# Designing a nanobody against a putative quinol monooxygenase from Rhizobium

Target sequence: MVRLKIHPGKLDEFKRIAADSIRVAREKDTGTIRYDIFLNDNETEAVVYEEFANPAARLEHLANLDGNVAGMLAIVDMQAVVSF

Starting nanobody, numbered sequentially along the chain: EVQLVESGGGLVQAGGSLRLSCAASGFSISNSMLYWYRQAPGKEREWVAAIMLRGSTYYADSVKGRFTISRDNSKNTVYLQMNSLKPEDTAVYYCNVIHLDSNANMHLYWGQGTQVTVSS

The predicted pose of the binder on its target:
Amino acid sequence: MVRLKIHPGKLDEFKRIAADSIRVAREKDTGTIRYDIFLNDNETEAVVYEEFANPAARLEHLANLDGNVAGMLAIVDMQAVVSF
Amino acid sequence: EVQLVESGGGLVQAGGSLRLSCAASGFSISNSMLYWYRQAPGKEREWVAAIMLRGSTYYADSVKGRFTISRDNSKNTVYLQMNSLKPEDTAVYYCNVIHLDSNANMHLYWGQGTQVTVSS
Repeated sequence: MVRLKIHPGKLDEFKRIAADSIRVAREKDTGTIRYDIFLNDNETEAVVYEEFANPAARLEHLANLDGNVAGMLAIVDMQAVVSF
Repeated sequence: EVQLVESGGGLVQAGGSLRLSCAASGFSISNSMLYWYRQAPGKEREWVAAIMLRGSTYYADSVKGRFTISRDNSKNTVYLQMNSLKPEDTAVYYCNVIHLDSNANMHLYWGQGTQVTVSS
């Protein structure tokens, strides 16, 4: 689970990157069990629920997202990462 | 012990160049996503550049064509070459690393920052 704080004024960009990231995961990942993104009520924070079959699946996921991860990290502050 | 130590900041005139270094210890940068951020006084922290796991590089629009992020895995060091510097580039520059351990768990590390001041 990853918690994100969205930078002021970046909500529309966040939604676009999040939607594309979900599509890429669905189409290209082979070992991703869950990749869901939820906004809080005032749309200032998000939670990413991630579940992978094994460590190699996470590496594949990050490689498939490549520029989407870079673009996401440019517009959010990562608050927490849950280790598996 | 994990450490990120930035260096290479300083005072430079507009149009000049600086090369920032970020030396990592306690982990290998070869299994990492590597970033530079900056923060000017009174402003929010701003992303500058990234190297992703596959080696692709990305830049903020404000620095494209002027800044280059690179790494030297043999020295375990990340660099930011800053050319054609402008007063607007004045900030504390931070190295940021997302390291993947052998279990692919992500570890988030920040450096202490190095001051870059560009005078007109």

The structures here are computed rather than measured, so every effect on binding is a prediction.

## 1. What does p.Asn105His do in CDR3?

The design ranks about the same, so the starting nanobody remains the reference. Histidine rests against target Ser83, as asparagine did. Nearby, the backbone of binder Met106 gains a hydrogen bond to that serine, while binder Tyr37 loses its bond to the backbone of target Leu73. These shifts may offset each other.

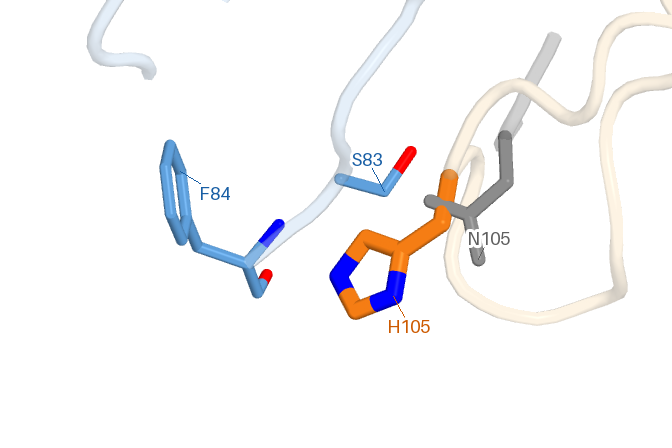
Replacement p.Asn105His beside target Ser83 and Phe84, with the old side chain gray, the new one orange and target residues blue. Only one of the repeated predictions is pictured each time, with dashes for its possible hydrogen bonds; the text follows the consensus of the predictions, so the two can differ.

## 2. How does p.Tyr58Met fare in CDR2?

It ranks far worse and is dropped. The tyrosine hydrogen-bonds to target Asp66 and lies against Gly67 and Ala70. With methionine, no reliable binding arrangement is predicted. Methionine has neither the hydroxyl nor the flat ring, and both plausibly help anchor the nanobody.

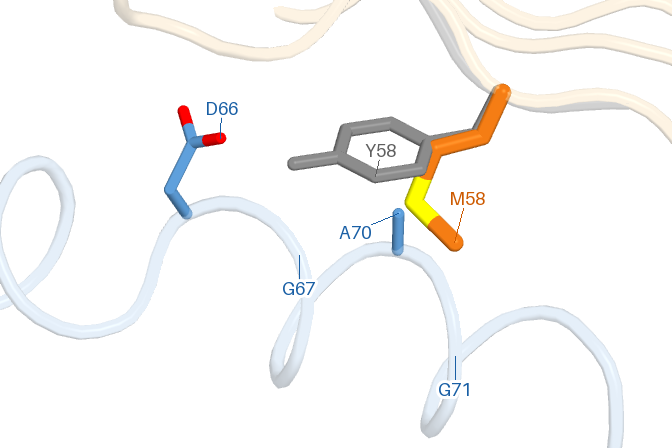
Replacement p.Tyr58Met, laid onto the earlier design's pose, with target Asp66, Gly67, Ala70 and Gly71.

## 3. What follows from p.Arg54Lys + p.Tyr58Asn in CDR2?

The pair ranks far worse, leaving the reference unchanged. Binder Arg54 had touched target Ala63, but the variant cannot be placed on the target with confidence. Asparagine can form hydrogen bonds, yet lacks tyrosine's reach and broad face. Trial 2 makes position 58 the likelier cause, though this trial cannot separate the replacements.

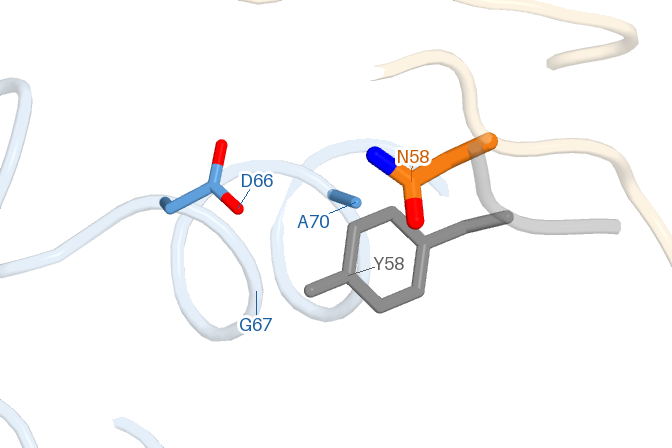
Replacement p.Tyr58Asn with target Asp66, Gly67 and Ala70.

## 4. Where does p.Ala50Leu in CDR2 leave the design?

It ranks better and becomes the reference. Alanine made no consistent contact, whereas leucine reaches Ala70 and Leu73 on a target helix. Filling that nonpolar gap apparently outweighs the contacts that binder Tyr35 and Tyr37 lose with target Leu73.

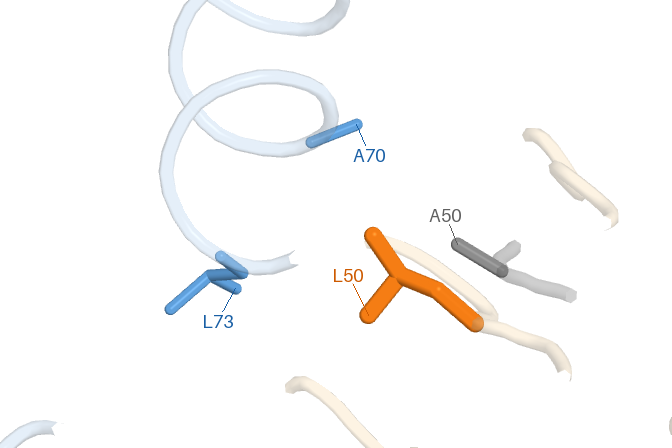
Replacement p.Ala50Leu with target Ala70 and Leu73.

## 5. What is the effect of p.Arg54Lys + p.Leu108Ile?

Together they rank worse, and neither is kept. In CDR2, lysine preserves the contact with target Ala63. In CDR3, isoleucine still meets target Met78 and adds Val81, but a salt bridge between binder Arg45 and target Asp77 disappears. That loss may contribute, although neither replacement can be blamed individually.

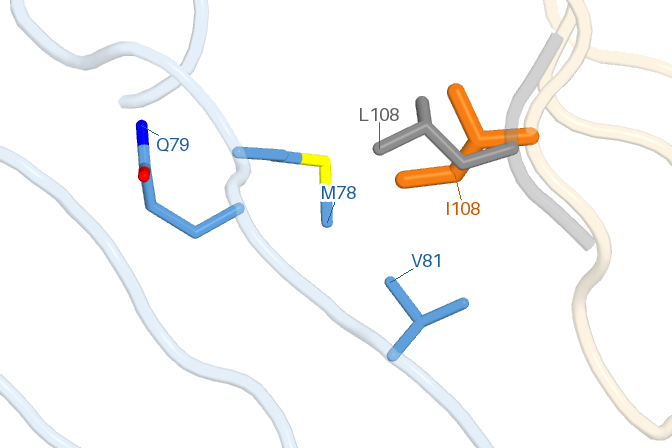
Replacement p.Leu108Ile with target Met78, Gln79 and Val81.

## 6. How does p.Leu108His compare?

This variant ranks worse and is set aside. Leucine sits against Met78 on a target strand, which histidine only grazes. A more polar ring is probably a poorer partner for methionine, and a new contact between binder Leu53 and target Leu62 does not compensate.

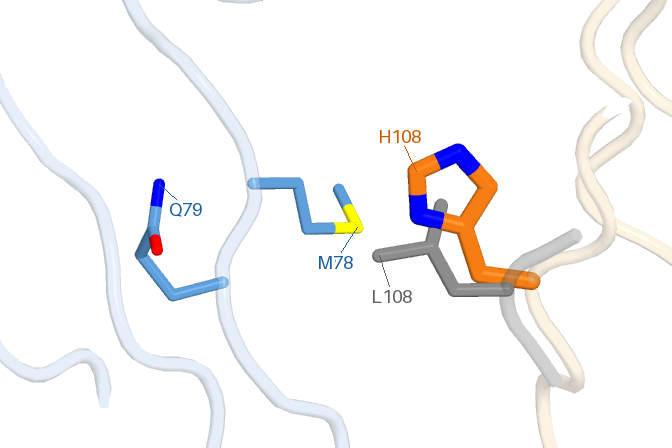
Replacement p.Leu108His with target Met78 and Gln79.

## 7. What happens with p.Ser56Leu + p.Ile98Thr?

The result ranks far worse, so the reference stands. In CDR2, leucine cannot supply serine's hydrogen bond to target Asp66. In CDR3, isoleucine had nestled against target Leu73 and Met78, while the smaller, polar threonine only brushes Met78. Target Asp77 also loses its salt bridge to binder Arg45 and lies near the similarly charged binder Glu44. Either replacement, or both, could be responsible.

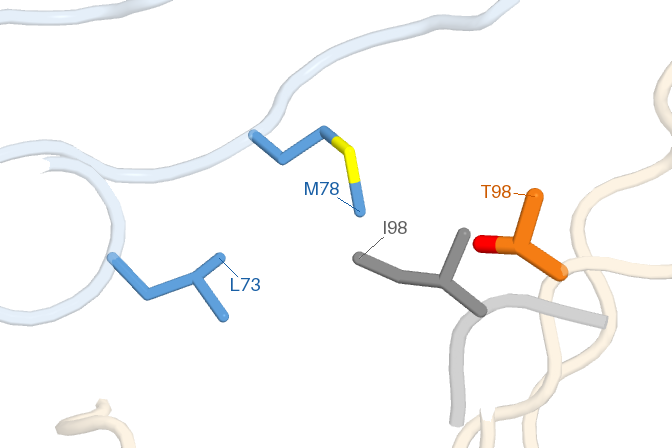
Replacement p.Ile98Thr with target Leu73 and Met78.

## 8. What does p.Ala104Pro do in CDR3?

It ranks worse and is not carried forward. Alanine fits against target Pro55, Arg58 and Leu59, with a backbone hydrogen bond to Arg58. Proline retains all of this except the Leu59 contact. Its rigid ring may make the loop fit this helix less closely.

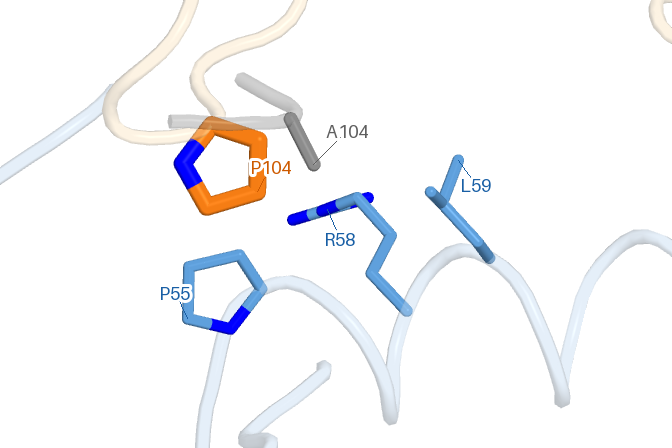
Replacement p.Ala104Pro with target Pro55, Arg58 and Leu59.

## 9. How does p.Leu108Phe fare?

Phenylalanine ranks worse, so leucine stays. The ring keeps the contact with target Met78 and extends to Val81. The contacts do not explain the decline, but they show that touching more of the target need not improve a design.

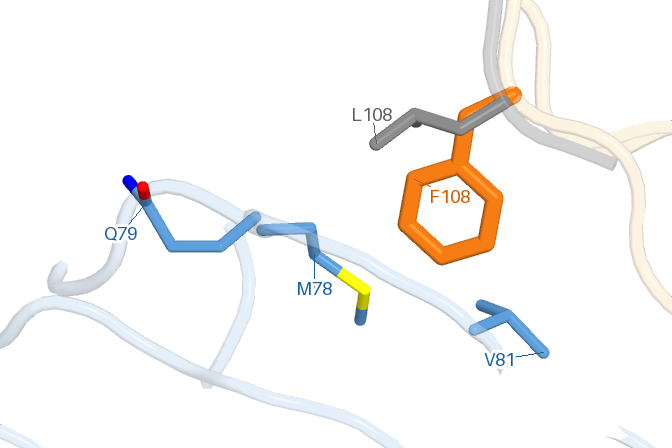
Replacement p.Leu108Phe with target Met78, Gln79 and Val81.

## 10. What comes of p.Leu108Gln?

The design ranks worse, and the reference holds. Glutamine skims the target from Met78 to Val81 without settling against it, and binder Leu50 loses target Leu73. Across the variants at position 108, leucine's shape seems to matter as well as its nonpolar character.

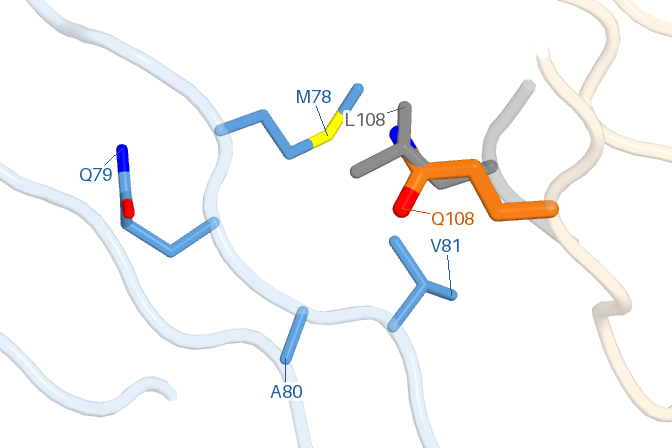
Replacement p.Leu108Gln with target Met78, Gln79, Ala80 and Val81.

## 11. What is the effect of p.Leu100Val in CDR3?

Valine ranks better, and this design becomes the reference. Leucine touched target Leu62, while valine meets Arg58 and Leu59 instead. Binder Asn31 now reaches target Leu59, Met33 reaches Val69, and Tyr35 regains Leu73. The shorter side chain may let the loops settle differently against the helices. Binder Ser56 loses its hydrogen bond to target Asp66, so that bond appears dispensable here.

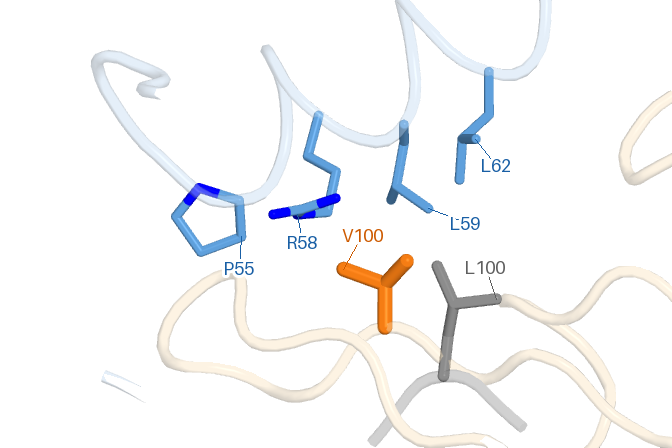
Replacement p.Leu100Val with target Pro55, Arg58, Leu59 and Leu62.

## 12. How does p.Met33Leu + p.Tyr35Ser in CDR1 compare?

The pair ranks better, and both replacements join the reference. Leucine keeps methionine's contacts with target Leu62 and Val69, while serine largely gives up tyrosine's contact with Leu73. The contacts alone do not explain the gain. A less flexible side chain at 33 or reduced crowding at 35 might help, but neither is tested alone.

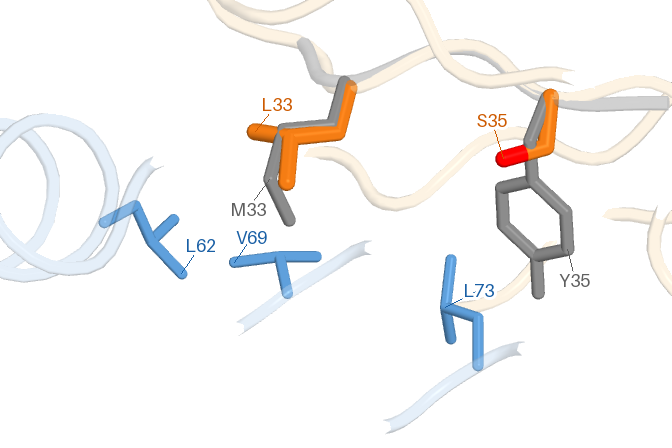
Replacements p.Met33Leu + p.Tyr35Ser with target Leu62, Val69 and Leu73.

## 13. What follows from p.Ile98Leu?

The ranking is essentially unchanged, and isoleucine is retained. Both side chains lie against target Met78, suggesting that this spot accepts either branching pattern in a nonpolar residue of this size.

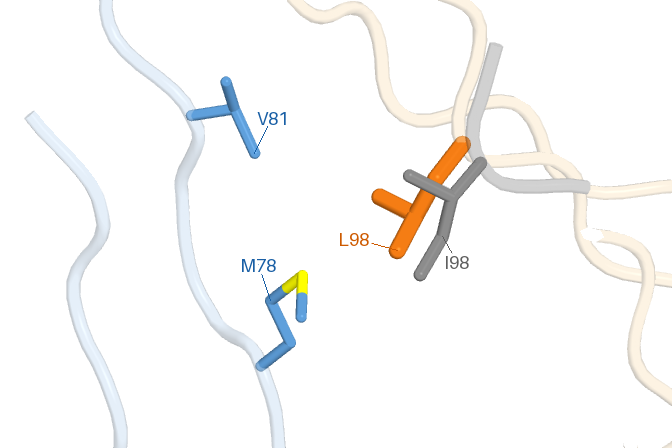
Replacement p.Ile98Leu with target Met78 and Val81.

## 14. Where does p.Leu33Glu leave the design?

It ranks far worse and is discarded. Glutamate still touches target Leu62 but loses Val69, and binder Asn31 loses target Leu59. The likely cost is placing a charge against a nonpolar patch, where nothing repays its separation from water.

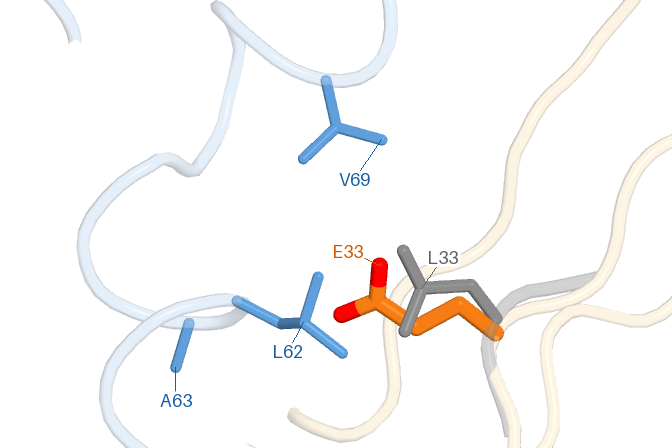
Replacement p.Leu33Glu with target Leu62, Ala63 and Val69.

## 15. What happens with p.Leu50Trp?

Tryptophan ranks far worse, so leucine remains. In the reference, leucine touches target Val69, Ala70 and Leu73, whereas tryptophan misses Val69. Binder Trp47 also loses target Ala70 and Leu73, and Met52 loses Val69. Taken with trial 4, this suggests a space that alanine underfills and tryptophan overfills, pushing its neighbors off the helix.

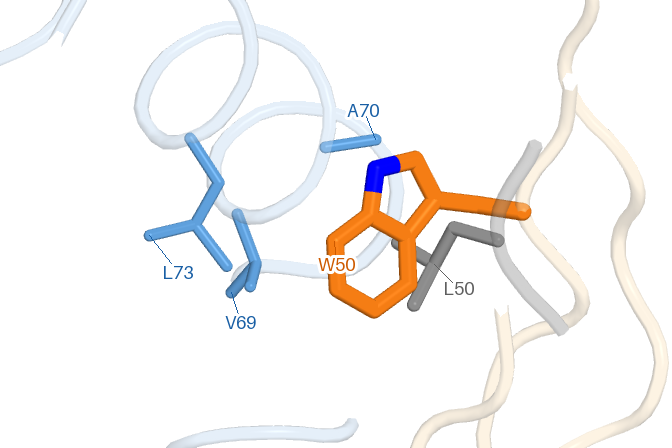
Replacement p.Leu50Trp with target Val69, Ala70 and Leu73.

## 16. What does p.Asn103Gln do in CDR3?

It ranks level with the reference and is not adopted. Either amide makes only glancing contact with target Pro55, as expected at the edge of an interface. A new hydrogen bond from binder Asn105 to target Ser83 brings no clear benefit.

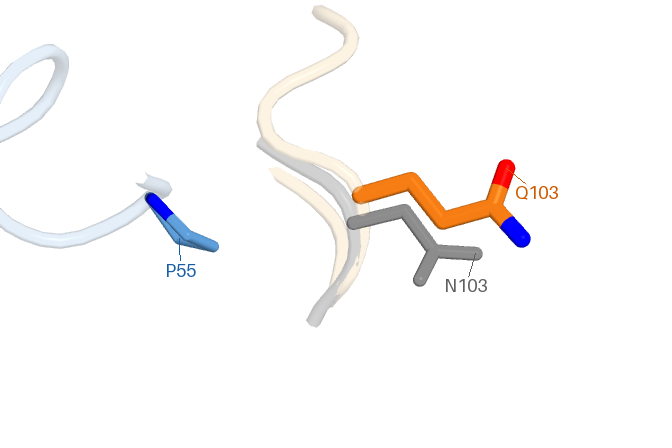
Replacement p.Asn103Gln with target Pro55.

## The resulting design

The best design is the reference from trial 12, carrying p.Met33Leu + p.Tyr35Ser + p.Ala50Leu + p.Leu100Val. It ranks far better than the starting nanobody, and its interface is predicted with confidence.

Final sequence: EVQLVESGGGLVQAGGSLRLSCAASGFSISNSLLSWYRQAPGKEREWVALIMLRGSTYYADSVKGRFTISRDNSKNTVYLQMNSLKPEDTAVYYCNVIHVDSNANMHLYWGQGTQVTVSS

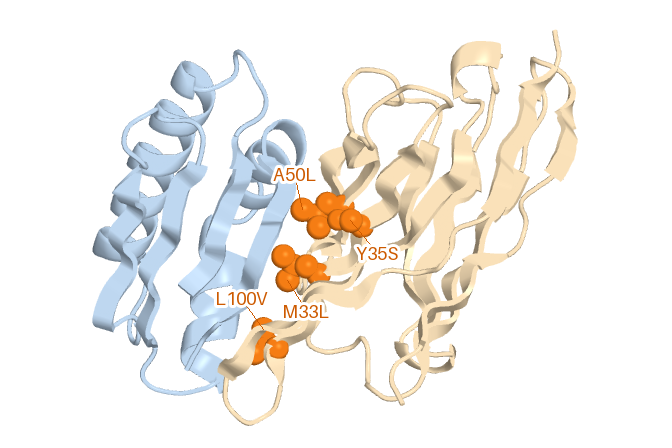
The final complex, with the target pale blue, the binder pale orange and side chains that differ from the start as orange spheres.

## What this target wants from a binder

The predictions favor closely fitted nonpolar side chains against the target's helices. Binder Leu33 covers target Leu62 and Val69, while Trp47, Leu50 and Met52 together cover Val69, Ala70, Leu73 and Ala74. Small residues suit the stretch from target Pro55 to Leu59, with valine at binder position 100 and alanine at 104. Serine at 35 is favored alongside Leu33, though its own contribution is unknown.

Binder Tyr58 appears to be the main polar anchor, hydrogen-bonding to target Asp66 and the backbone of Gly67. On the strands, target Met78 is best served by isoleucine or leucine at binder position 98 and leucine at 108, while binder Met106 covers target Val81. Binder positions 103 and 105 tolerate the polar alternatives tried.

The predictions argue against replacing binder Tyr58, putting a negative charge at 33, crowding 50 with a large ring, introducing proline at 104, or exchanging Leu108 for a polar or aromatic residue.